Side chains at the interface of a minibinder and dephospho-CoA kinase

The starting design was a 66-residue minibinder that laid two helices and a short tail against dephospho-CoA kinase from Fusobacteriaceae. All structures and binding effects described here were computed, and none was measured.

The target sequence: MIIGLTGGIASGKSTVSKYLAEKGFKVYDADKIAKDISEKKLVQEEIILTFGDKILDKNGNVDRKKIKEIVFENKEKLKQLNAIIHPKVIDFYKELKEQNTDEIIIFDVPLLFESGIDKFCDKILVVISDYEIQINRIVERDKIDRDLAEKIIKSQLSNEERIKKADVVIENNSSLEDLFEKVERFCERI

The starting binder sequence: METEEEKKRKLRASYLKKLLKWIEELKEEVLAAAADDDDEEETKEELNSIYFLLFFFKWLVYDDDD

Modelled complex:
Amino acid sequence: MIIGLTGGIASGKSTVSKYLAEKGFKVYDADKIAKDISEKKLVQEEIILTFGDKILDKNGNVDRKKIKEIVFENKEKLKQLNAIIHPKVIDFYKELKEQNTDEIIIFDVPLLFESGIDKFCDKILVVISDYEIQINRIVERDKIDRDLAEKIIKSQLSNEERIKKADVVIENNSSLEDLFEKVERFCERI
Amino acid sequence: METEEEKKRKLRASYLKKLLKWIEELKEEVLAAAADDDDEEETKEELNSIYFLLFFFKWLVYDDDD
Repeated sequence: MIIGLTGGIASGKSTVSKYLAEKGFKVYDADKIAKDISEKKLVQEEIILTFGDKILDKNGNVDRKKIKEIVFENKEKLKQLNAIIHPKVIDFYKELKEQNTDEIIIFDVPLLFESGIDKFCDKILVVISDYEIQINRIVERDKIDRDLAEKIIKSQLSNEERIKKADVVIENNSSLEDLFEKVERFCERI
Repeated sequence: METEEEKKRKLRASYLKKLLKWIEELKEEVLAAAADDDDEEETKEELNSIYFLLFFFKWLVYDDDD
């Protein structure tokens, strides 16, 4: 059974994900998978072919700082990098779905619905927090102003939209102990 | 005097602002093209790819040593 785990920025999804991993579930974190894919030799060769030698350090390896600077020069360069990585991440999750296994596995995907990875999931668990709580957490964590924090939240699905698409909803508006208790109840039902 | 952490924070905010602006522009371009083409599946796939750019924010900006 494949459980999609998602939530809005600063909703506490990563805390739930870590808790599930500690309980022994196999968790496939989309951010880590994208990083691991980007570090593969054949993928780095594609990146070098796309952006040229100017992205290399003195040892001939891809320099992430140089890549970062180049792709944030214009949106077409960022799209080019995305076109290399995105299909490979989608293929990774597709292959996991096709594996013949009886175990419960977790697809930990921040933008599960927006990315389309939800189509590979059998059940969807959504972690939500109230809008003002999300704002306060983003401002404190990332040290950005409220205006920018609001733009990040609005770039994603609303909590109302997430609730409509979810099989299970966990609210994270209180203590960690309250959150873990809700996660335990979810684990008892699966 | 600015610390190295403050410089990193300002650069991350700058990249985030660019990313959010570009995502909105790209979404508008896809939706405008969809008005001339009723291939709903292709439009959904293009939007999914645009949203995947938000995964890059963590990989490109926060990297392992930060």

The binder's first helix touched the target around F72 to K79 and L148 to I152. Its second helix set hydrophobic side chains against target residues including A30, L81, I85 and L111, and its acidic tail paired with the target's R64 and K68. Each variant was made from the best design so far, the baseline, and compared with it.

K to R at position 18 and Y to N at position 62, when placed in the baseline, left predicted binding about where it was. In the first helix, R18 kept the lysine's hydrogen bond to the backbone of target F72, as suits another long, basic side chain. In the tail, position 62 traded a hydrogen bond to target D142 for a backbone one to R64. Neither substitution was kept.

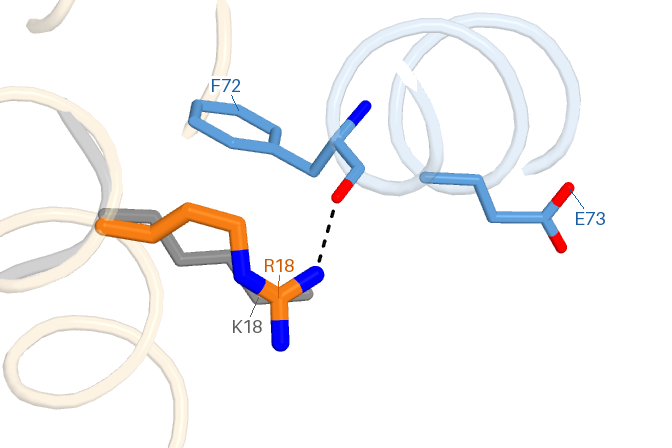
K to R at position 18 beside target F72 and E73, with the old side chain gray, the new one orange and target residues blue. Dashes in these pictures mark polar contacts in a single prediction; the text follows the consensus of the predictions, so the two can differ.

When we introduced W to M at position 59, in the second helix, we saw essentially steady predicted binding. Tryptophan had lain against target K35, S38 and R64 and hydrogen-bonded to S38. Methionine covered A34, K35 and S38 and bonded to R64 through its backbone, so a flexible hydrophobic chain could apparently replace the ring. The baseline stood.

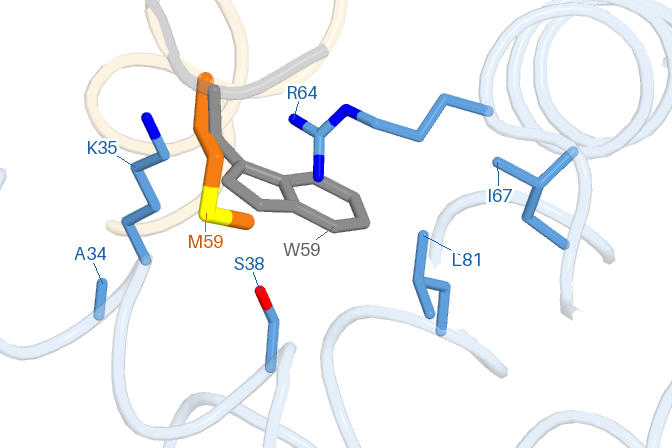
W to M at position 59, with target A34, K35, S38, R64, I67 and L81.

When the binder took on L to P at position 26 and V to E at position 61, the result was a large predicted loss of binding. L26 had rested on target K75 and K79, and V61 on F72, but the variant could not be placed reliably. Proline may have disrupted the first helix, and glutamate would be a poor neighbor for an aromatic ring. Both were dropped.

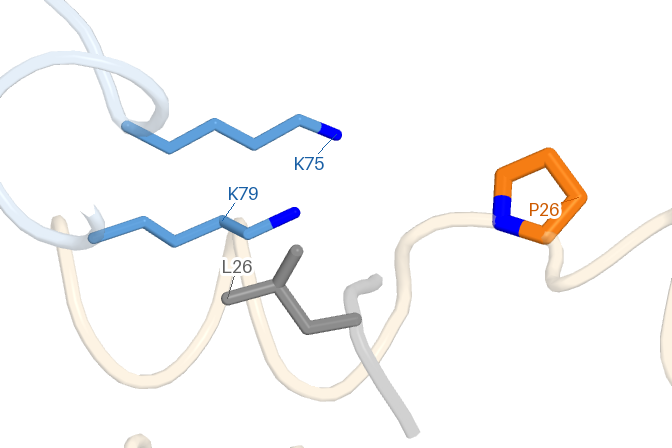
L to P at position 26, laid onto the baseline's pose, with target K75 and K79.

As a result of S to E at position 49 and F to P at position 56, predicted affinity was lost. Serine had hydrogen-bonded to target N82, whereas glutamate found no lasting partner. Phenylalanine had covered target L81, N82 and I85, while proline met only A34 and may have strained the second helix. Either could explain the loss, and neither was kept.

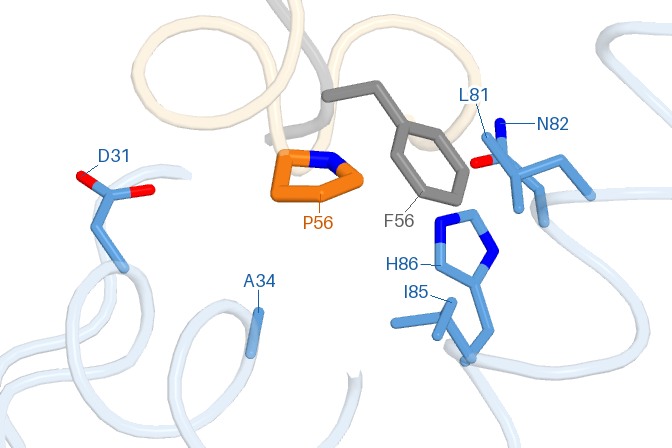
F to P at position 56, with target D31, A34, L81, N82, I85 and H86.

Where W to I at position 22 and F to G at position 52 were made, predicted affinity slipped. Isoleucine retained target F72, K75 and L78 but lost the tryptophan's reach to E73 and N74. Glycine, lacking a side chain, gave up the phenylalanine's packing against target I85, H86 and V89. Both plausibly reduced the buried surface, and the baseline stood.

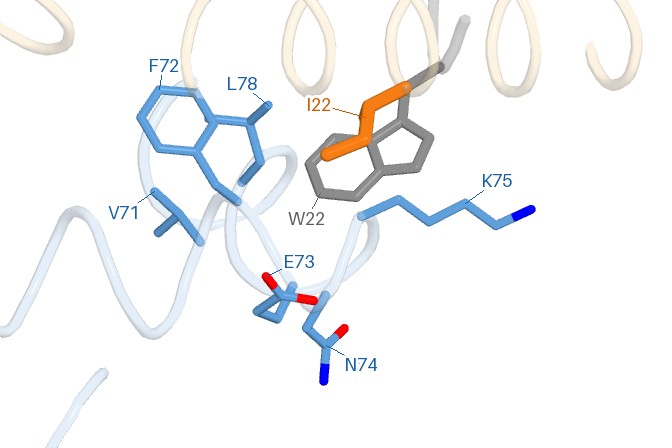
W to I at position 22, with target V71 to K75 and L78.

After W to T at position 59 and V to S at position 61, the binder showed a large loss in predicted affinity. No dependable pose emerged. Small polar residues had replaced the hydrophobic cover over target K35, S38, R64 and F72. Since methionine had been tolerated at 59, the likely problem was lost bulk and nonpolar surface at one or both positions. The pair was discarded.

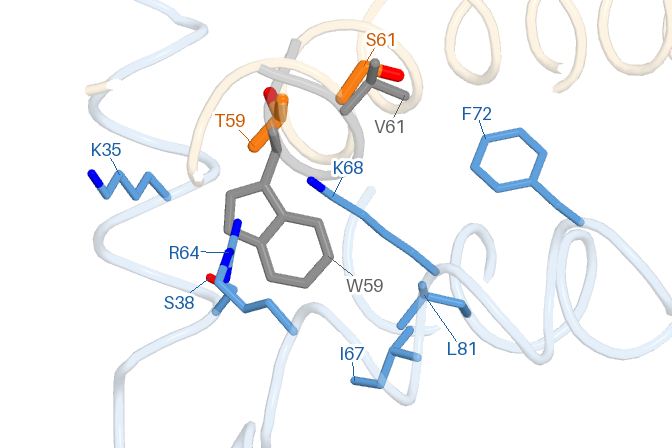
W to T at position 59 and V to S at position 61, with target K35, S38, R64, I67, K68, F72 and L81.

W to Y at position 22 and F to I at position 55, when placed in the baseline, left predicted binding roughly unchanged. Tyrosine covered most of the tryptophan's patch and hydrogen-bonded to the backbone of target F72. Isoleucine stayed on target A30 and P110, exchanging V109 for L111. Keeping one position aromatic and the other hydrophobic seemed sufficient, but neither substitution was adopted.

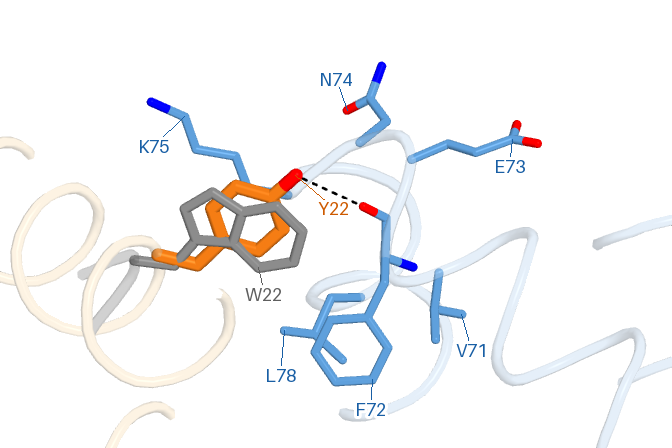
W to Y at position 22, with target V71 to K75 and L78.

When we introduced R to L at position 9 and L to M at position 53, we saw tighter predicted binding. Leucine lay against target K143 as arginine had, perhaps relieving repulsion between positive charges. Methionine kept target L78 and N82 and extended to K79. Their shares could not be separated, and both entered the baseline.

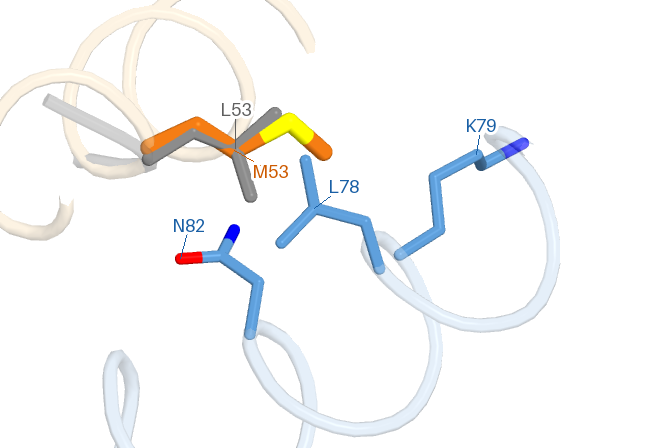
L to M at position 53, with target L78, K79 and N82.

When the binder took on K to F at position 18 and L to A at position 60, the result was a large predicted loss of binding. Phenylalanine gave up the hydrogen bond to target F72 and settled against E73 to K75. Leucine had by then rested on F72, whereas alanine only grazed R64 and K68. The binder shifted and its W22 left F72 to N74, possibly displaced by the new ring. Both were dropped.

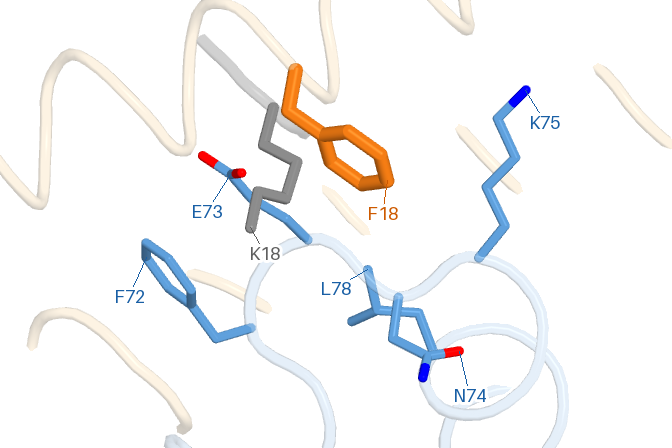
K to F at position 18, with target F72 to K75 and L78.

As a result of S to Y at position 14, predicted affinity was gained. Neither residue, in the first helix, made a persistent target contact, so direct contacts did not explain the gain. Elsewhere, binder L19 came against target F72 while binder L60 left it, suggesting an indirect adjustment. Y14 joined the baseline.

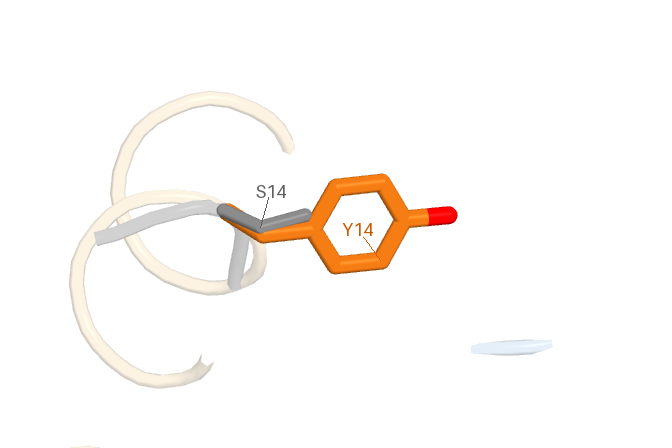
S to Y at position 14, with no target residue close enough to be drawn.

Where W to Q at position 22 was made, predicted affinity slipped. Tryptophan had spanned target F72 to K75. Glutamine touched F72, K75 and L78 and hydrogen-bonded to the backbone of V71 and F72. Read alongside the isoleucine and tyrosine variants, this suggested that a broad aromatic face mattered more than added hydrogen bonds. W22 stayed.

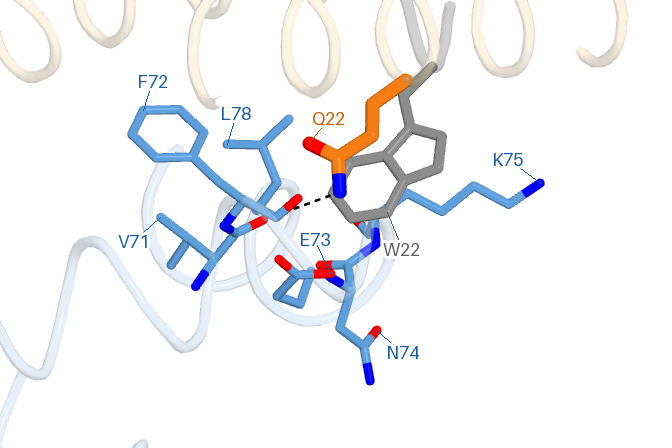
W to Q at position 22, with target V71 to K75 and L78.

After L to Q at position 26, the binder showed a large loss in predicted affinity. Leucine had nestled against target K75 and K79, which glutamine scarcely reached. Lysine has a long hydrocarbon stem beneath its charge, and these stems probably formed a nonpolar patch better suited to leucine. L26 stayed.

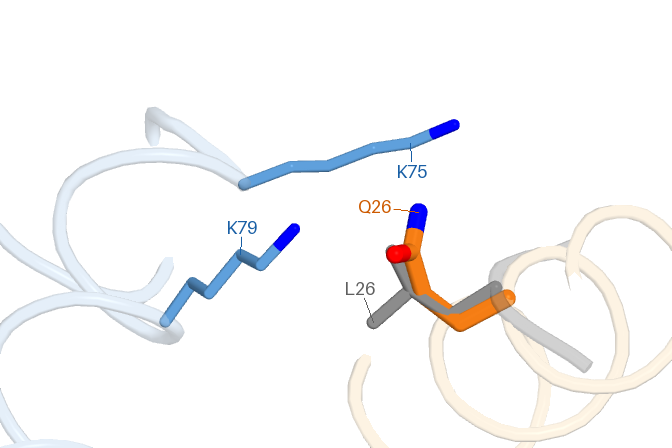
L to Q at position 26, with target K75 and K79.

A to Y at position 13 and F to N at position 55, when placed in the baseline, shifted predicted binding very unfavorably. Alanine had only brushed target L148, while tyrosine lay against I144, D145 and L148 and hydrogen-bonded to D145. Asparagine abandoned target A30, D31 and P110, bonding instead to S115 and the backbone of L111. The pose moved, and the new bonds apparently did not repay the lost packing. Neither was kept.

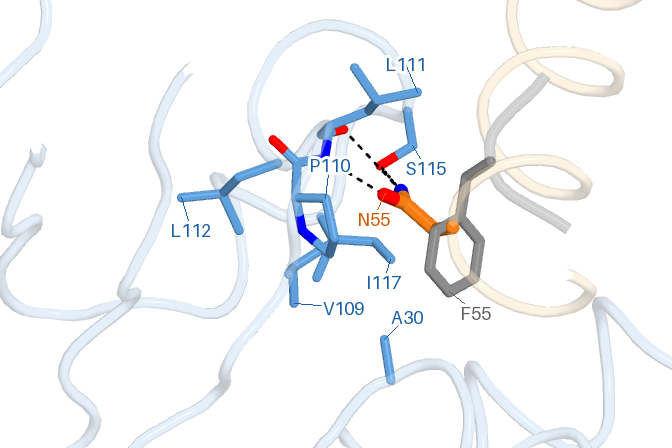
F to N at position 55, with target A30, V109 to L112, S115 and I117.

When we introduced Y to K at position 51 and F to E at position 56, we saw much looser predicted binding. Lysine left the tyrosine's place on target E114 for a hydrogen bond to the backbone of S155. Glutamate left target A34, L81 and I85 for P110 and L111, plausibly because a charge suited the former, nonpolar site poorly. The binder shifted, pulling its L26 off target K75 and K79. The baseline stood.

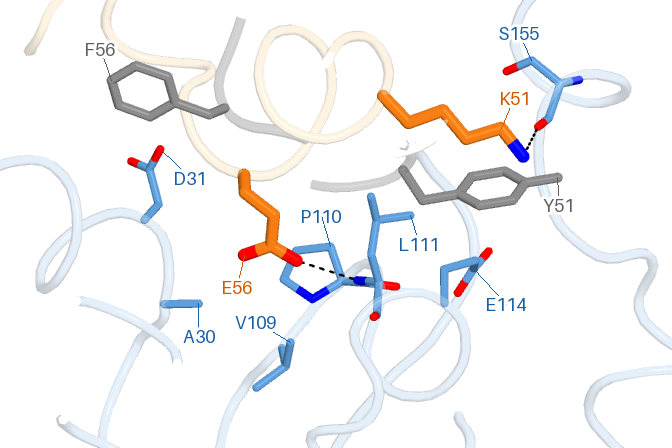
F to E at position 56 and Y to K at position 51, with target A30, D31, V109 to L111, E114 and S155.

When the binder took on L to F at position 16 and F to V at position 56, the result was an improvement in predicted binding. F16 kept target I152 but lost L148. Valine held target L81 and I85 and exchanged A34 for N82, while binder K58 reached target D31. A smaller hydrophobic residue may have let the second helix seat better, though neither substitution was tested alone. Both were carried forward.

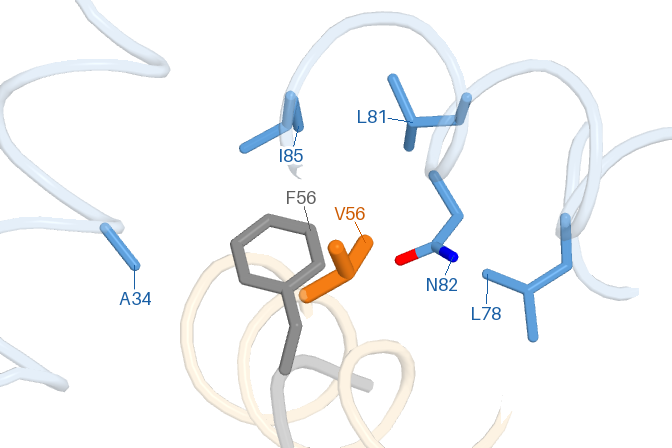
F to V at position 56, with target A34, L78, L81, N82 and I85.

As a result of K to R at position 17 and N to Q at position 48, predicted affinity was neither clearly gained nor lost. Arginine stayed on target L148 and added salt bridges to D145 and D147, but approached the positive K151. Glutamine kept target S115 and reached G116, losing a hydrogen bond to the backbone of E114. These effects may have cancelled, and the baseline stood.

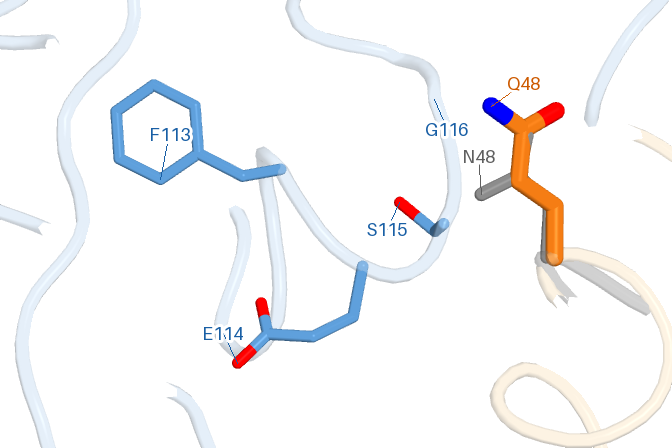
N to Q at position 48, with target F113 to G116.

The best design therefore carried L9, Y14, F16, M53 and V56. It had a confidently modelled interface and was predicted to bind far better than the start.

Its sequence: METEEEKKLKLRAYYFKKLLKWIEELKEEVLAAAADDDDEEETKEELNSIYFMLFVFKWLVYDDDD

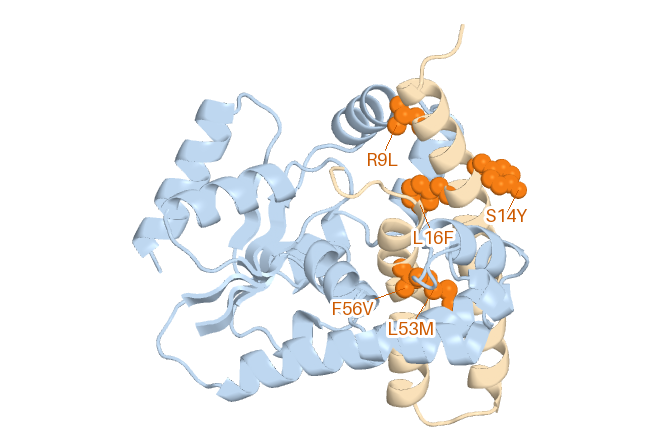
The final complex, with the target pale blue, the binder pale orange and side chains that differ from the start as orange spheres.

For this target, the predictions favored nonpolar packing, even against lysines. The clearest evidence, from single substitutions, supported an aromatic residue at binder position 22 against target F72 to K75, leucine at 26 against K75 and K79, and tyrosine at 14, which made no steady contact. Position 59 accepted either tryptophan or methionine near target K35 and S38.

Paired substitutions pointed less firmly to hydrophobic residues at binder positions 52, 55, 60 and 61, valine at 56 against target L81 and I85, methionine at 53, leucine at 9 and phenylalanine at 16. They also favored retaining serine at 49 for target N82 and a basic residue at 18 for the F72 backbone. The predictions argued against proline or glycine in the contacting helices, and against trading hydrophobic packing for polar or charged groups, even when those formed new hydrogen bonds.